The target is 5-carboxymethyl-2-hydroxymuconate isomerase from Paracoccaceae.

Target sequence: MPHIVLEHGGLDQPLHPLMQALAEAVAAHPAVPRDAVKVRAHRVDYLLLSGEPSFAHVTLRLMDTRGADQHSELADAVMEVLRRDLPETCALCVETVAIPKASFRKR

Starting nanobody (VHH) sequence: QVQLQESGGGLVQAGGSLRLSCAASGSIGSIEKMGWYRQAPGKQREFVAISSNVVKIYAGSVKGRFTISRDNAKNTVYLQMNSLEPEDTAVYYCNVVDTYGEYWGQGTQVTVSA

This is the structural model for those sequences.
Amino acid sequence: MPHIVLEHGGLDQPLHPLMQALAEAVAAHPAVPRDAVKVRAHRVDYLLLSGEPSFAHVTLRLMDTRGADQHSELADAVMEVLRRDLPETCALCVETVAIPKASFRKR
Amino acid sequence: QVQLQESGGGLVQAGGSLRLSCAASGSIGSIEKMGWYRQAPGKQREFVAISSNVVKIYAGSVKGRFTISRDNAKNTVYLQMNSLEPEDTAVYYCNVVDTYGEYWGQGTQVTVSA
Repeated sequence: MPHIVLEHGGLDQPLHPLMQALAEAVAAHPAVPRDAVKVRAHRVDYLLLSGEPSFAHVTLRLMDTRGADQHSELADAVMEVLRRDLPETCALCVETVAIPKASFRKR
Repeated sequence: QVQLQESGGGLVQAGGSLRLSCAASGSIGSIEKMGWYRQAPGKQREFVAISSNVVKIYAGSVKGRFTISRDNAKNTVYLQMNSLEPEDTAVYYCNVVDTYGEYWGQGTQVTVSA
């Protein structure tokens, strides 16, 4: 059950198309169930960057049953979408975080 | 019914290259992704590379050596395999997912000799 958390600032484009592309990219991986991906975005009002006019940071949250190879493969997919769909001047980061399955609850 | 025609396998020396092709024909819906899986003797089938409408994904073991591409007009997917290693020896299967289902090729043998 992947969660995509997009933190962003300084962007003037609508983000719903990007969020859709991120979900589709993660869902394309064979280890990800087709409709399991959730996406949310958080706009940051105050930024201090090293000269970049904008940023996008994706945290990809994955159940801890997934191995390091899957983390890397999914991070690459997310980065590919970000590079394609955001301005070249936008600072980009992708990280993955393991969710402890034993303590995770959902409805 | 969808039919997948694979080609391009064979025997190659380590360090060599091969190009696999897979053409999809028949009653195909809108293609969502096309890709390649492989199965070595005594092992489970593993994904190799997948091309969706938004991204290409590679297994870590082949990233940088293999390149997937598609020709959407011909419903054909390709796998360029460079810098082949004996560990790449396997039967390679084409996989296509469309709006109606998932389809598999019969497989093509790739053998990499030392």

All structures and binding outcomes here are computed predictions, not measurements.

The first design changes serine 52 to glycine in the binder's CDR2. What this produces is weaker predicted binding than the starting nanobody, which serves as the baseline. Ser52 only grazes the target's Ala28, and Gly52 keeps no consistent contact. So small a difference in contacts does not explain the loss, and the substitution is dropped.

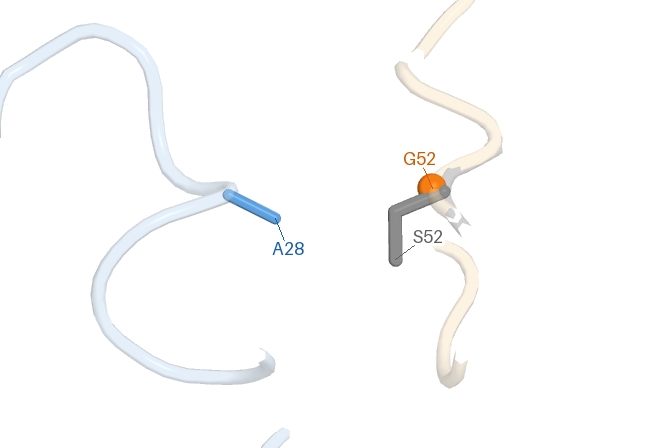
Serine 52 to glycine beside target Ala28, with the old side chain in gray, the new one in orange and the target in blue. Dashes in these pictures mark polar contacts in a single prediction; the discussion ignores those that don't recur across predictions.

The next design changes valine 54 to glutamine, isoleucine 57 to phenylalanine and tyrosine 58 to methionine in CDR2, and aspartate 98 to serine in CDR3. Set against the baseline, this variant is predicted to be a stronger binder. Gln54 keeps valine's packing against target Glu24 and Ala25 and its backbone hydrogen bond to Arg84, while reaching Ala21 and adding side-chain hydrogen bonds to Glu24 and Arg84. Phe57 covers target Ala28, His29 and Ala77 as isoleucine does, and its broader ring adds Pro30, Glu73 and Leu74.

Binder position 58 only brushes target Glu73 with either residue, while Ser98 gains a backbone hydrogen bond to target Arg34. Elsewhere the binder loses Ile50's packing against target Pro30, Gly60's backbone hydrogen bond to Glu73 and Lys63's salt bridge with Asp76. No single substitution can be credited from this comparison, and all four enter the baseline.

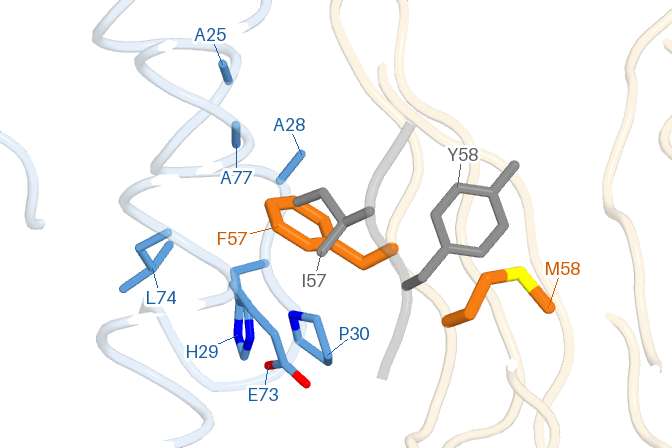
Isoleucine 57 to phenylalanine and tyrosine 58 to methionine, with target Ala28, His29, Pro30, Glu73, Leu74 and Ala77.

Changing isoleucine 50 to valine in CDR2 gives a design expected to bind more tightly than the baseline. Both side chains make only glancing contact with target Ala28 and Pro30, so the contacts do not show why one carbon fewer helps. Val50 is carried forward.

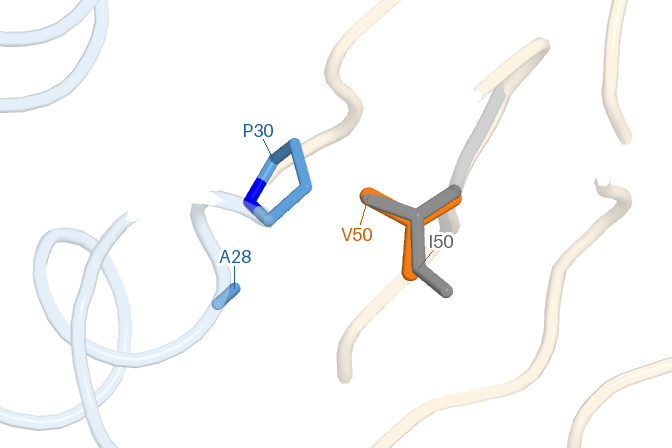
Isoleucine 50 to valine, with target Ala28 and Pro30.

Four reversions come together: valine 50 to isoleucine, glutamine 54 to valine, phenylalanine 57 to isoleucine and serine 98 to aspartate. The modelled interaction with the target suffers. The binder gives up Gln54's side-chain hydrogen bonds, Phe57's reach to target Pro30 and Glu73, and Ser98's bond to target Arg34. Its Gly60 and Lys63 regain their polar contacts with target Glu73 and Asp76, which apparently does not compensate. The baseline stands.

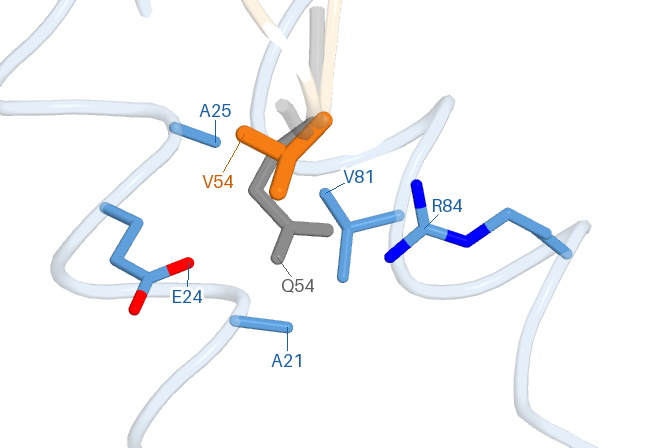
Glutamine 54 to valine, with target Ala21, Glu24, Ala25, Val81 and Arg84.

Lysine 33 to proline in CDR1 is combined with glutamine 54 to arginine, valine 55 to leucine and serine 98 to aspartate. The result is much weaker predicted binding, and the variant cannot be placed reliably on the target. In the baseline, Lys33 donates hydrogen bonds to the backbone of target Ala27 and Ala28, which proline cannot do. Arg54 might also be repelled by target Arg84, and Leu55 might crowd the site that valine fills. These possibilities cannot be separated, and none of the substitutions is kept.

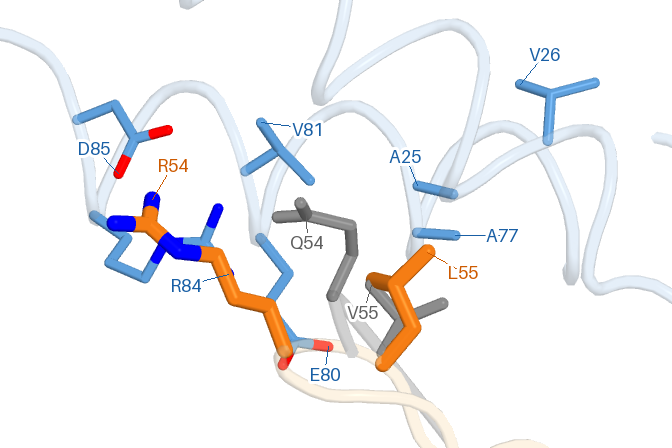
Glutamine 54 to arginine and valine 55 to leucine, laid onto the earlier design's pose, with target Ala25, Ala77, Glu80 and Arg84.

Another design combines lysine 33 to arginine, glutamine 54 to valine, phenylalanine 57 to isoleucine and serine 98 to aspartate. Against the baseline, it is computed to be a far weaker binder. Arg33 loses lysine's bonds to the target backbone and puts its positive charge near target Arg34, a plausible penalty on top of the reduced contacts at binder positions 54, 57 and 98. Binder Tyr37 now rests against target Pro30, and the Gly60 and Lys63 contacts return, without rescuing the design. The baseline is unchanged.

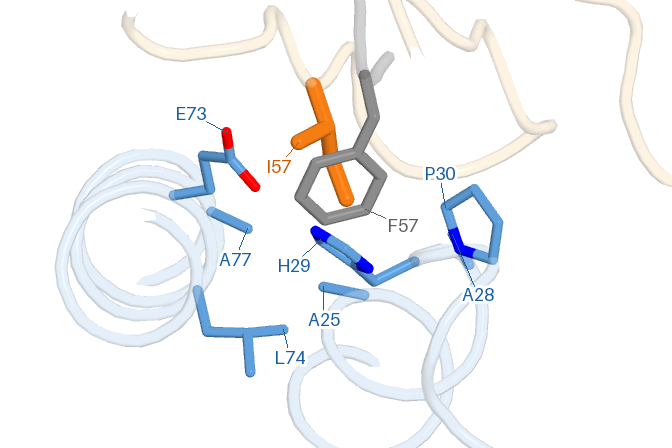
Phenylalanine 57 to isoleucine, with target Ala28, His29, Pro30, Glu73 and Ala77.

With phenylalanine 57 to tyrosine alone, predicted binding is about the same as the baseline's. The ring still covers target Ala28, His29, Pro30, Glu73 and Ala77, and the hydroxyl adds a hydrogen bond to the backbone of target Ala25. That bond may only repay the cost of taking the hydroxyl out of water. Phe57 stays.

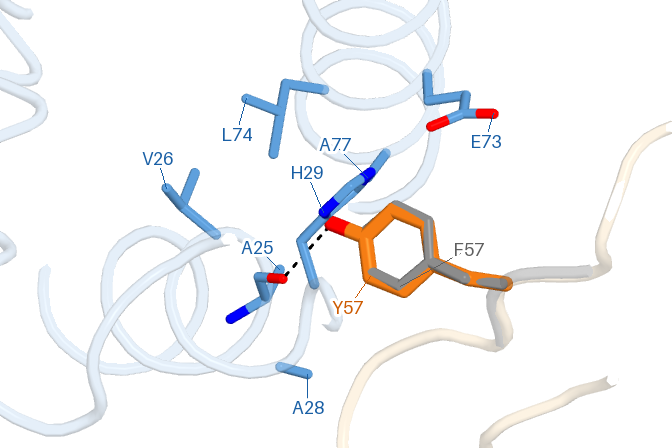
Phenylalanine 57 to tyrosine, with target Ala25, Ala28, His29, Glu73 and Ala77.

The next design changes valine 50 to phenylalanine, valine 55 to tryptophan, methionine 58 to tyrosine and serine 98 to glutamine. The predicted interaction suffers badly, leaving no dependable complex to inspect. Two small CDR2 side chains become large aromatics, including Val55, which sits against target Ala25, Ala77 and Glu80. Crowding is a reasonable inference, though no one substitution can be blamed. All four are discarded.

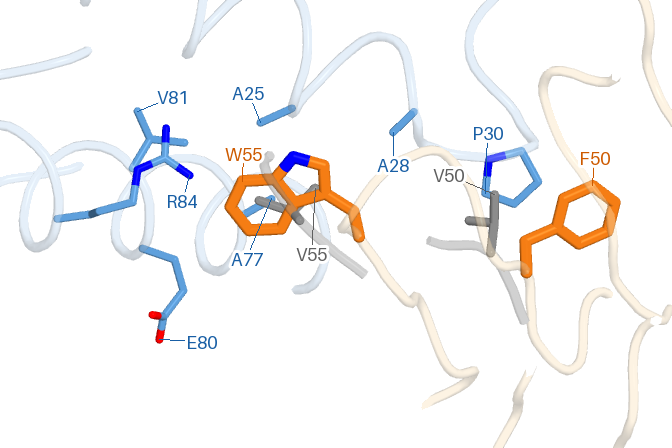
Valine 55 to tryptophan and valine 50 to phenylalanine, with target Ala25, Ala28, Pro30, Ala77 and Glu80.

What valine 55 to histidine produces on its own is much weaker predicted binding. The variant has no trustworthy placement, so its contacts are unknown. Valine's compact, nonpolar side chain suits the helical target surface at Ala25 and Ala77, where a larger, polar ring probably fits poorly. Val55 is retained.

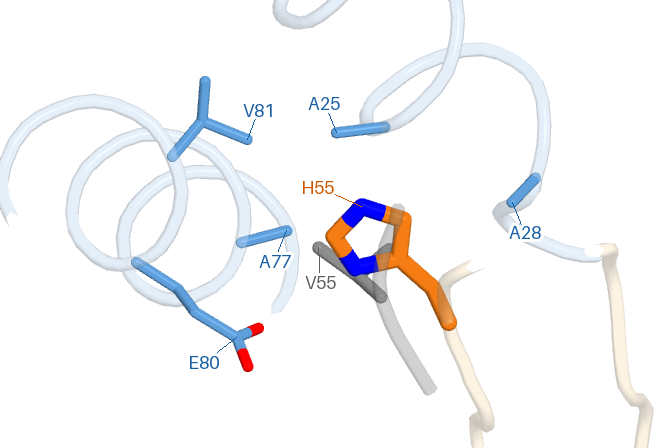
Valine 55 to histidine, with target Ala25, Ala77, Glu80 and Val81.

The glutamine 54 to valine variant, set against the baseline, is a weaker binder in the prediction. Valine still lies against target Glu24 and Ala25 and keeps the backbone bond to Arg84, but it loses Ala21 and the side-chain bonds to Glu24 and Arg84. This isolates a contribution from Gln54, likely because its amide can both donate to a carboxylate and accept from an arginine. Gln54 stays.

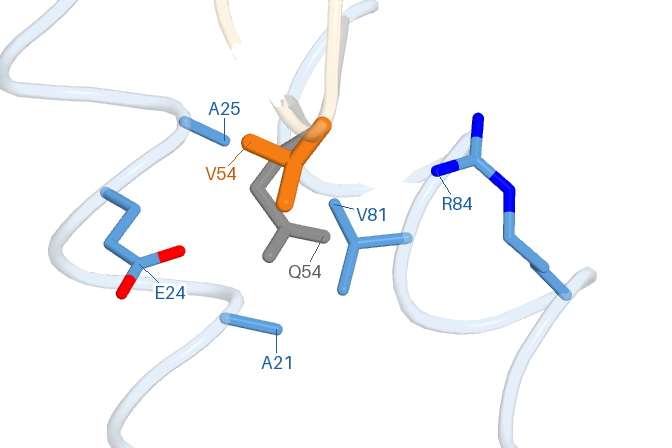
Glutamine 54 to valine, shown among target Ala21, Glu24, Ala25 and Arg84.

Threonine 99 to isoleucine in CDR3 is expected to bind about as well as the baseline. Either residue merely skims target Arg34, so the extra hydrophobic surface seems to have little to rest against. The substitution is not adopted.

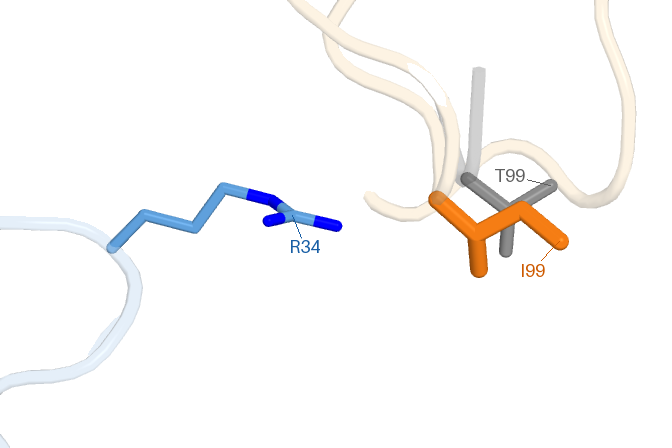
Threonine 99 to isoleucine, with target Arg34.

When the binder changes glutamine 54 to methionine, the modelled interaction suffers heavily. Methionine reaches target Ala21 and Ala25 and preserves the backbone bond to Arg84, but loses the packing against Glu24 and both side-chain hydrogen bonds. Length without the amide appears insufficient, although the contacts do not explain why the loss is larger than with valine. The baseline keeps glutamine.

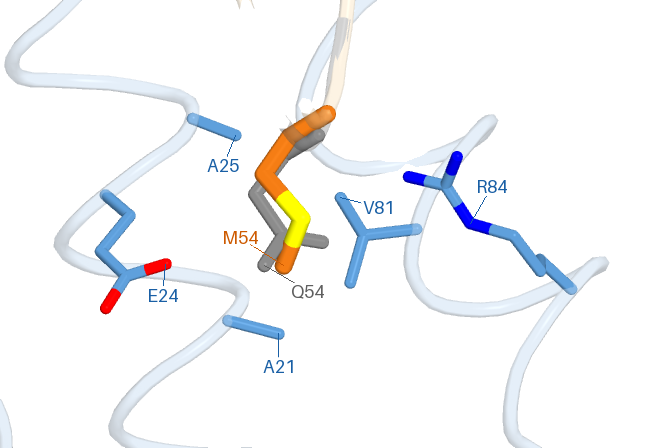
Glutamine 54 to methionine, with target Ala21, Glu24, Ala25 and Arg84.

Serine 52 to arginine produces far weaker predicted binding, with no reliable arrangement of the two proteins. The binder's serine makes only a faint contact with target Ala28, but that need not mean there is room to spare. A long, charged side chain may simply not fit, and the substitution is dropped.

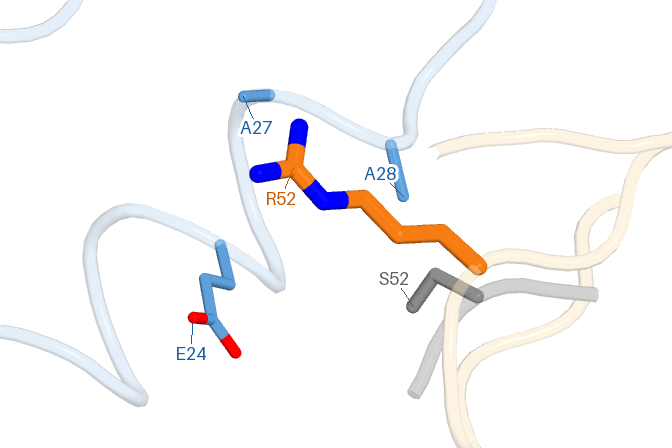
Serine 52 to arginine, with target Glu24, Ala27 and Ala28.

Glutamate 32 to glutamine in CDR1 comes with valine 50 to serine, serine 52 to glycine and glutamine 54 to lysine. Compared with the baseline, this variant is predicted to be a much weaker binder. Neutral Gln32 loses the salt bridge to target Arg34, and binder Ser98 loses its bond to the same residue. Lys54 forms a salt bridge with target Asp85, but gives up packing against Glu24 and Ala25 along with glutamine's side-chain hydrogen bonds. Binder Ser50 and Lys33 gain bonds to the target backbone at Ala28 and His29 respectively, while Gly52 only grazes Ala28. The losses plausibly outweigh these gains, and the baseline holds.

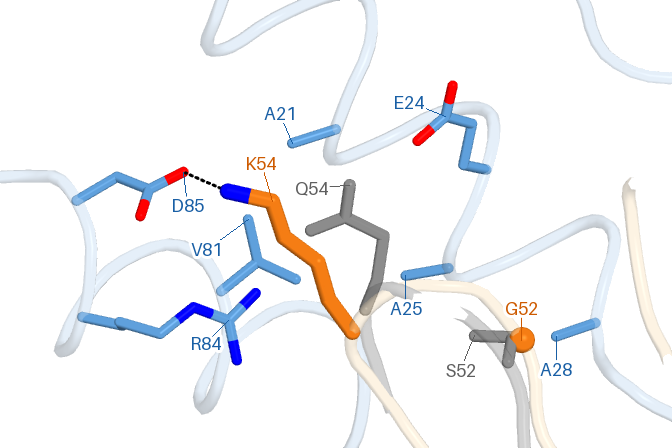
Glutamine 54 to lysine and serine 52 to glycine, with target Ala21, Glu24, Ala28, Arg84 and Asp85.

Serine 52 to histidine is expected to bind far more loosely than the baseline. No credible complex emerges, as with arginine here. The two results suggest that bulk is poorly tolerated at this position beside target Ala28, and histidine is not kept.

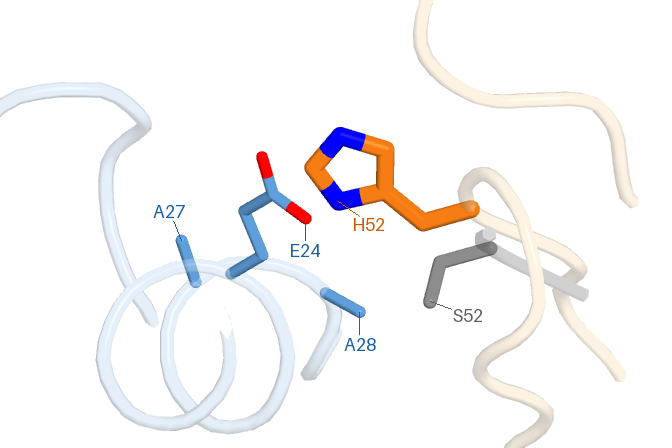
Serine 52 to histidine, with target Glu24, Ala27 and Ala28.

With phenylalanine 57 to leucine, the computed interaction suffers greatly. Like isoleucine, leucine touches target Ala28, His29 and Ala77 but misses Pro30 and Glu73. The binder's Gly60 and Lys63 contacts reappear, while Ser98 loses its bond to target Arg34. This patch seems to favor a broad, flat ring over a branched hydrophobic side chain. Phe57 remains.

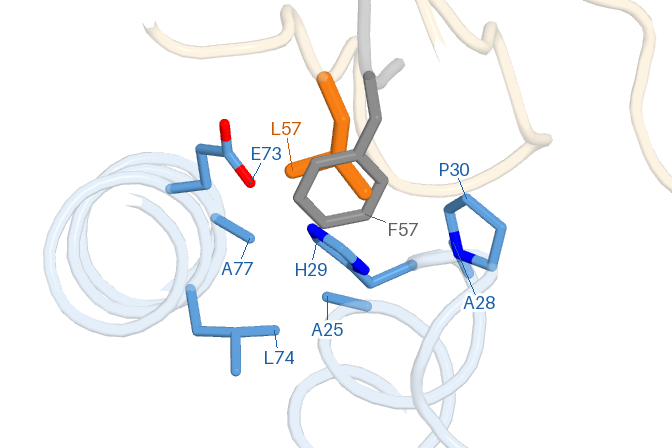
Phenylalanine 57 to leucine, with target Ala28, His29, Pro30, Glu73 and Ala77.

What phenylalanine 57 to glycine produces is much weaker predicted binding, and the binder's position becomes uncertain. Glycine removes the whole ring that spans the target's His29 and Pro30 loop and the helix carrying Glu73 and Ala77, presumably leaving that surface uncovered. The baseline is unchanged.

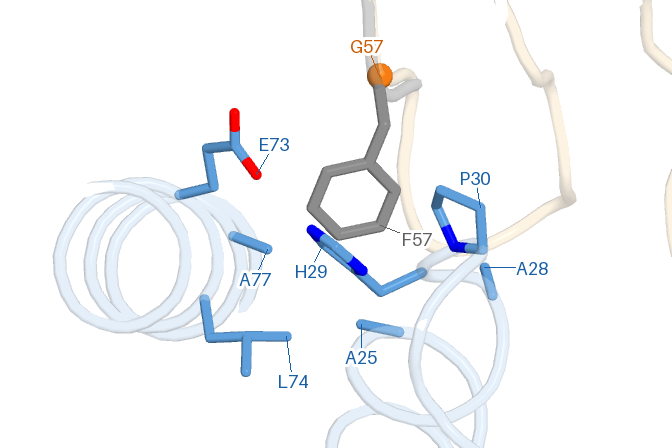
Phenylalanine 57 to glycine, laid onto the earlier design's pose, with target Ala28, His29, Pro30, Glu73 and Ala77.

The next design combines glutamate 32 to isoleucine, lysine 33 to arginine, methionine 58 to phenylalanine and threonine 99 to asparagine. Set against the baseline, it is modelled as a weaker binder. Ile32 trades the salt bridge for packing against target Ala27 and Arg34. Arg33 here bonds to the backbone of target Ala27, His29 and Val32 and lies against Ala28 and Pro30. Binder Phe58 has no lasting contact, and Asn99 only skims target Arg34. The missing salt bridge may outweigh arginine's added bonds, but its effect is not isolated. None of the four is kept.

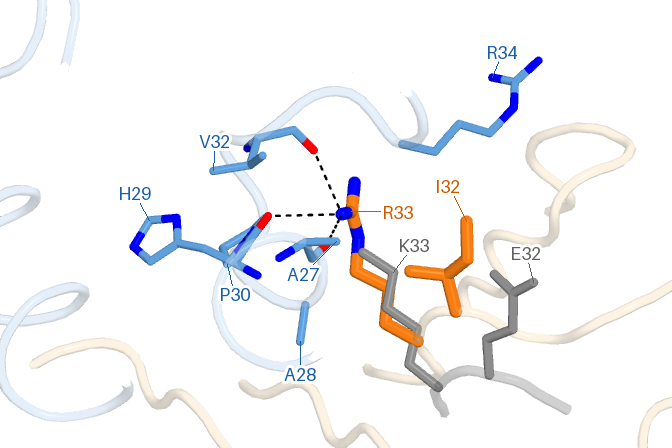
Lysine 33 to arginine and glutamate 32 to isoleucine, with target Ala27, Ala28, His29, Pro30, Val32 and Arg34.

Serine 52 to glycine, made alone on the present baseline, is predicted to bind more tightly. Both residues only brush target Ala28, so the contacts leave the gain unexplained. The same substitution is unfavorable in the starting nanobody, which suggests that its effect depends on the other changes, perhaps those nearby in CDR2. Gly52 is carried forward.

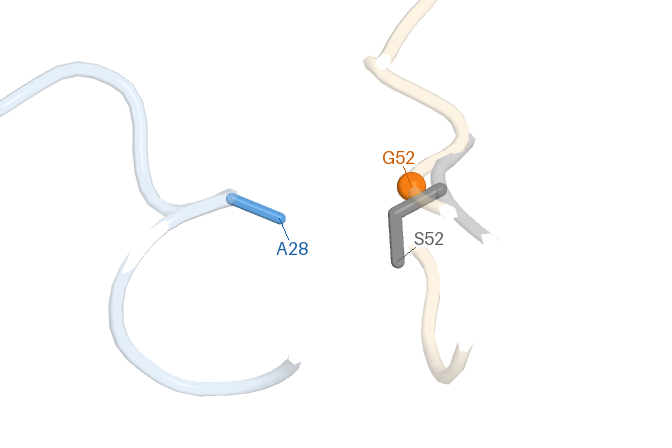
Serine 52 to glycine, with target Ala28.

This is the best design overall, predicted to bind far better than the start and with a confidently modelled interface. It carries isoleucine 50 to valine, serine 52 to glycine, valine 54 to glutamine, isoleucine 57 to phenylalanine, tyrosine 58 to methionine and aspartate 98 to serine.

Final sequence: QVQLQESGGGLVQAGGSLRLSCAASGSIGSIEKMGWYRQAPGKQREFVAVSGNQVKFMAGSVKGRFTISRDNAKNTVYLQMNSLEPEDTAVYYCNVVSTYGEYWGQGTQVTVSA

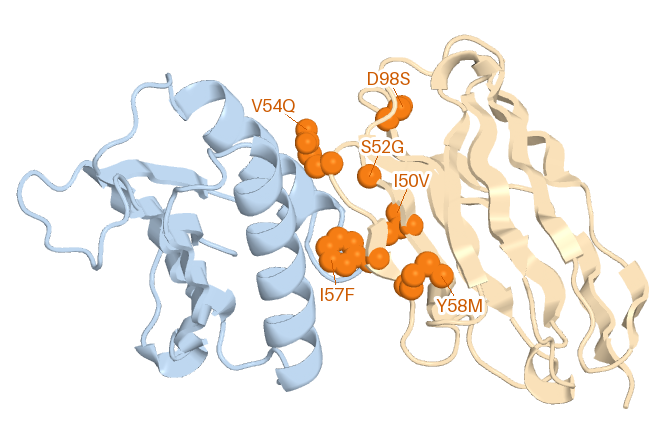
The whole final complex, with the target in pale blue, the binder in pale orange and the side chains that differ from the start as orange spheres.

The predictions favor a binder whose interface centers on three CDR2 positions. Position 54 does best with glutamine, which hydrogen bonds to both Glu24 and Arg84 of the target. Position 55 favors compact, nonpolar valine against target Ala25, Ala77 and Glu80. Position 57 favors an aromatic ring, phenylalanine or tyrosine, across target Ala28, His29, Pro30, Glu73 and Ala77.

Around this core, binder Glu32 pairs with target Arg34, Lys33 bonds to the backbone of target Ala28, and framework Phe47 rests on target Pro30, though none of these is tested alone. Small residues are favored at binder positions 50 and 52, namely valine at 50 and, with the other substitutions in place, glycine at 52. The separate value of Met58 and Ser98 is unknown, and position 99 accepts threonine or isoleucine.

The predictions disfavor bulky residues at binder positions 52 and 55, losing the amide at 54, and an aliphatic side chain or glycine at 57. Extra hydrogen bonds or salt bridges elsewhere do not rescue the designs that give up these core contacts.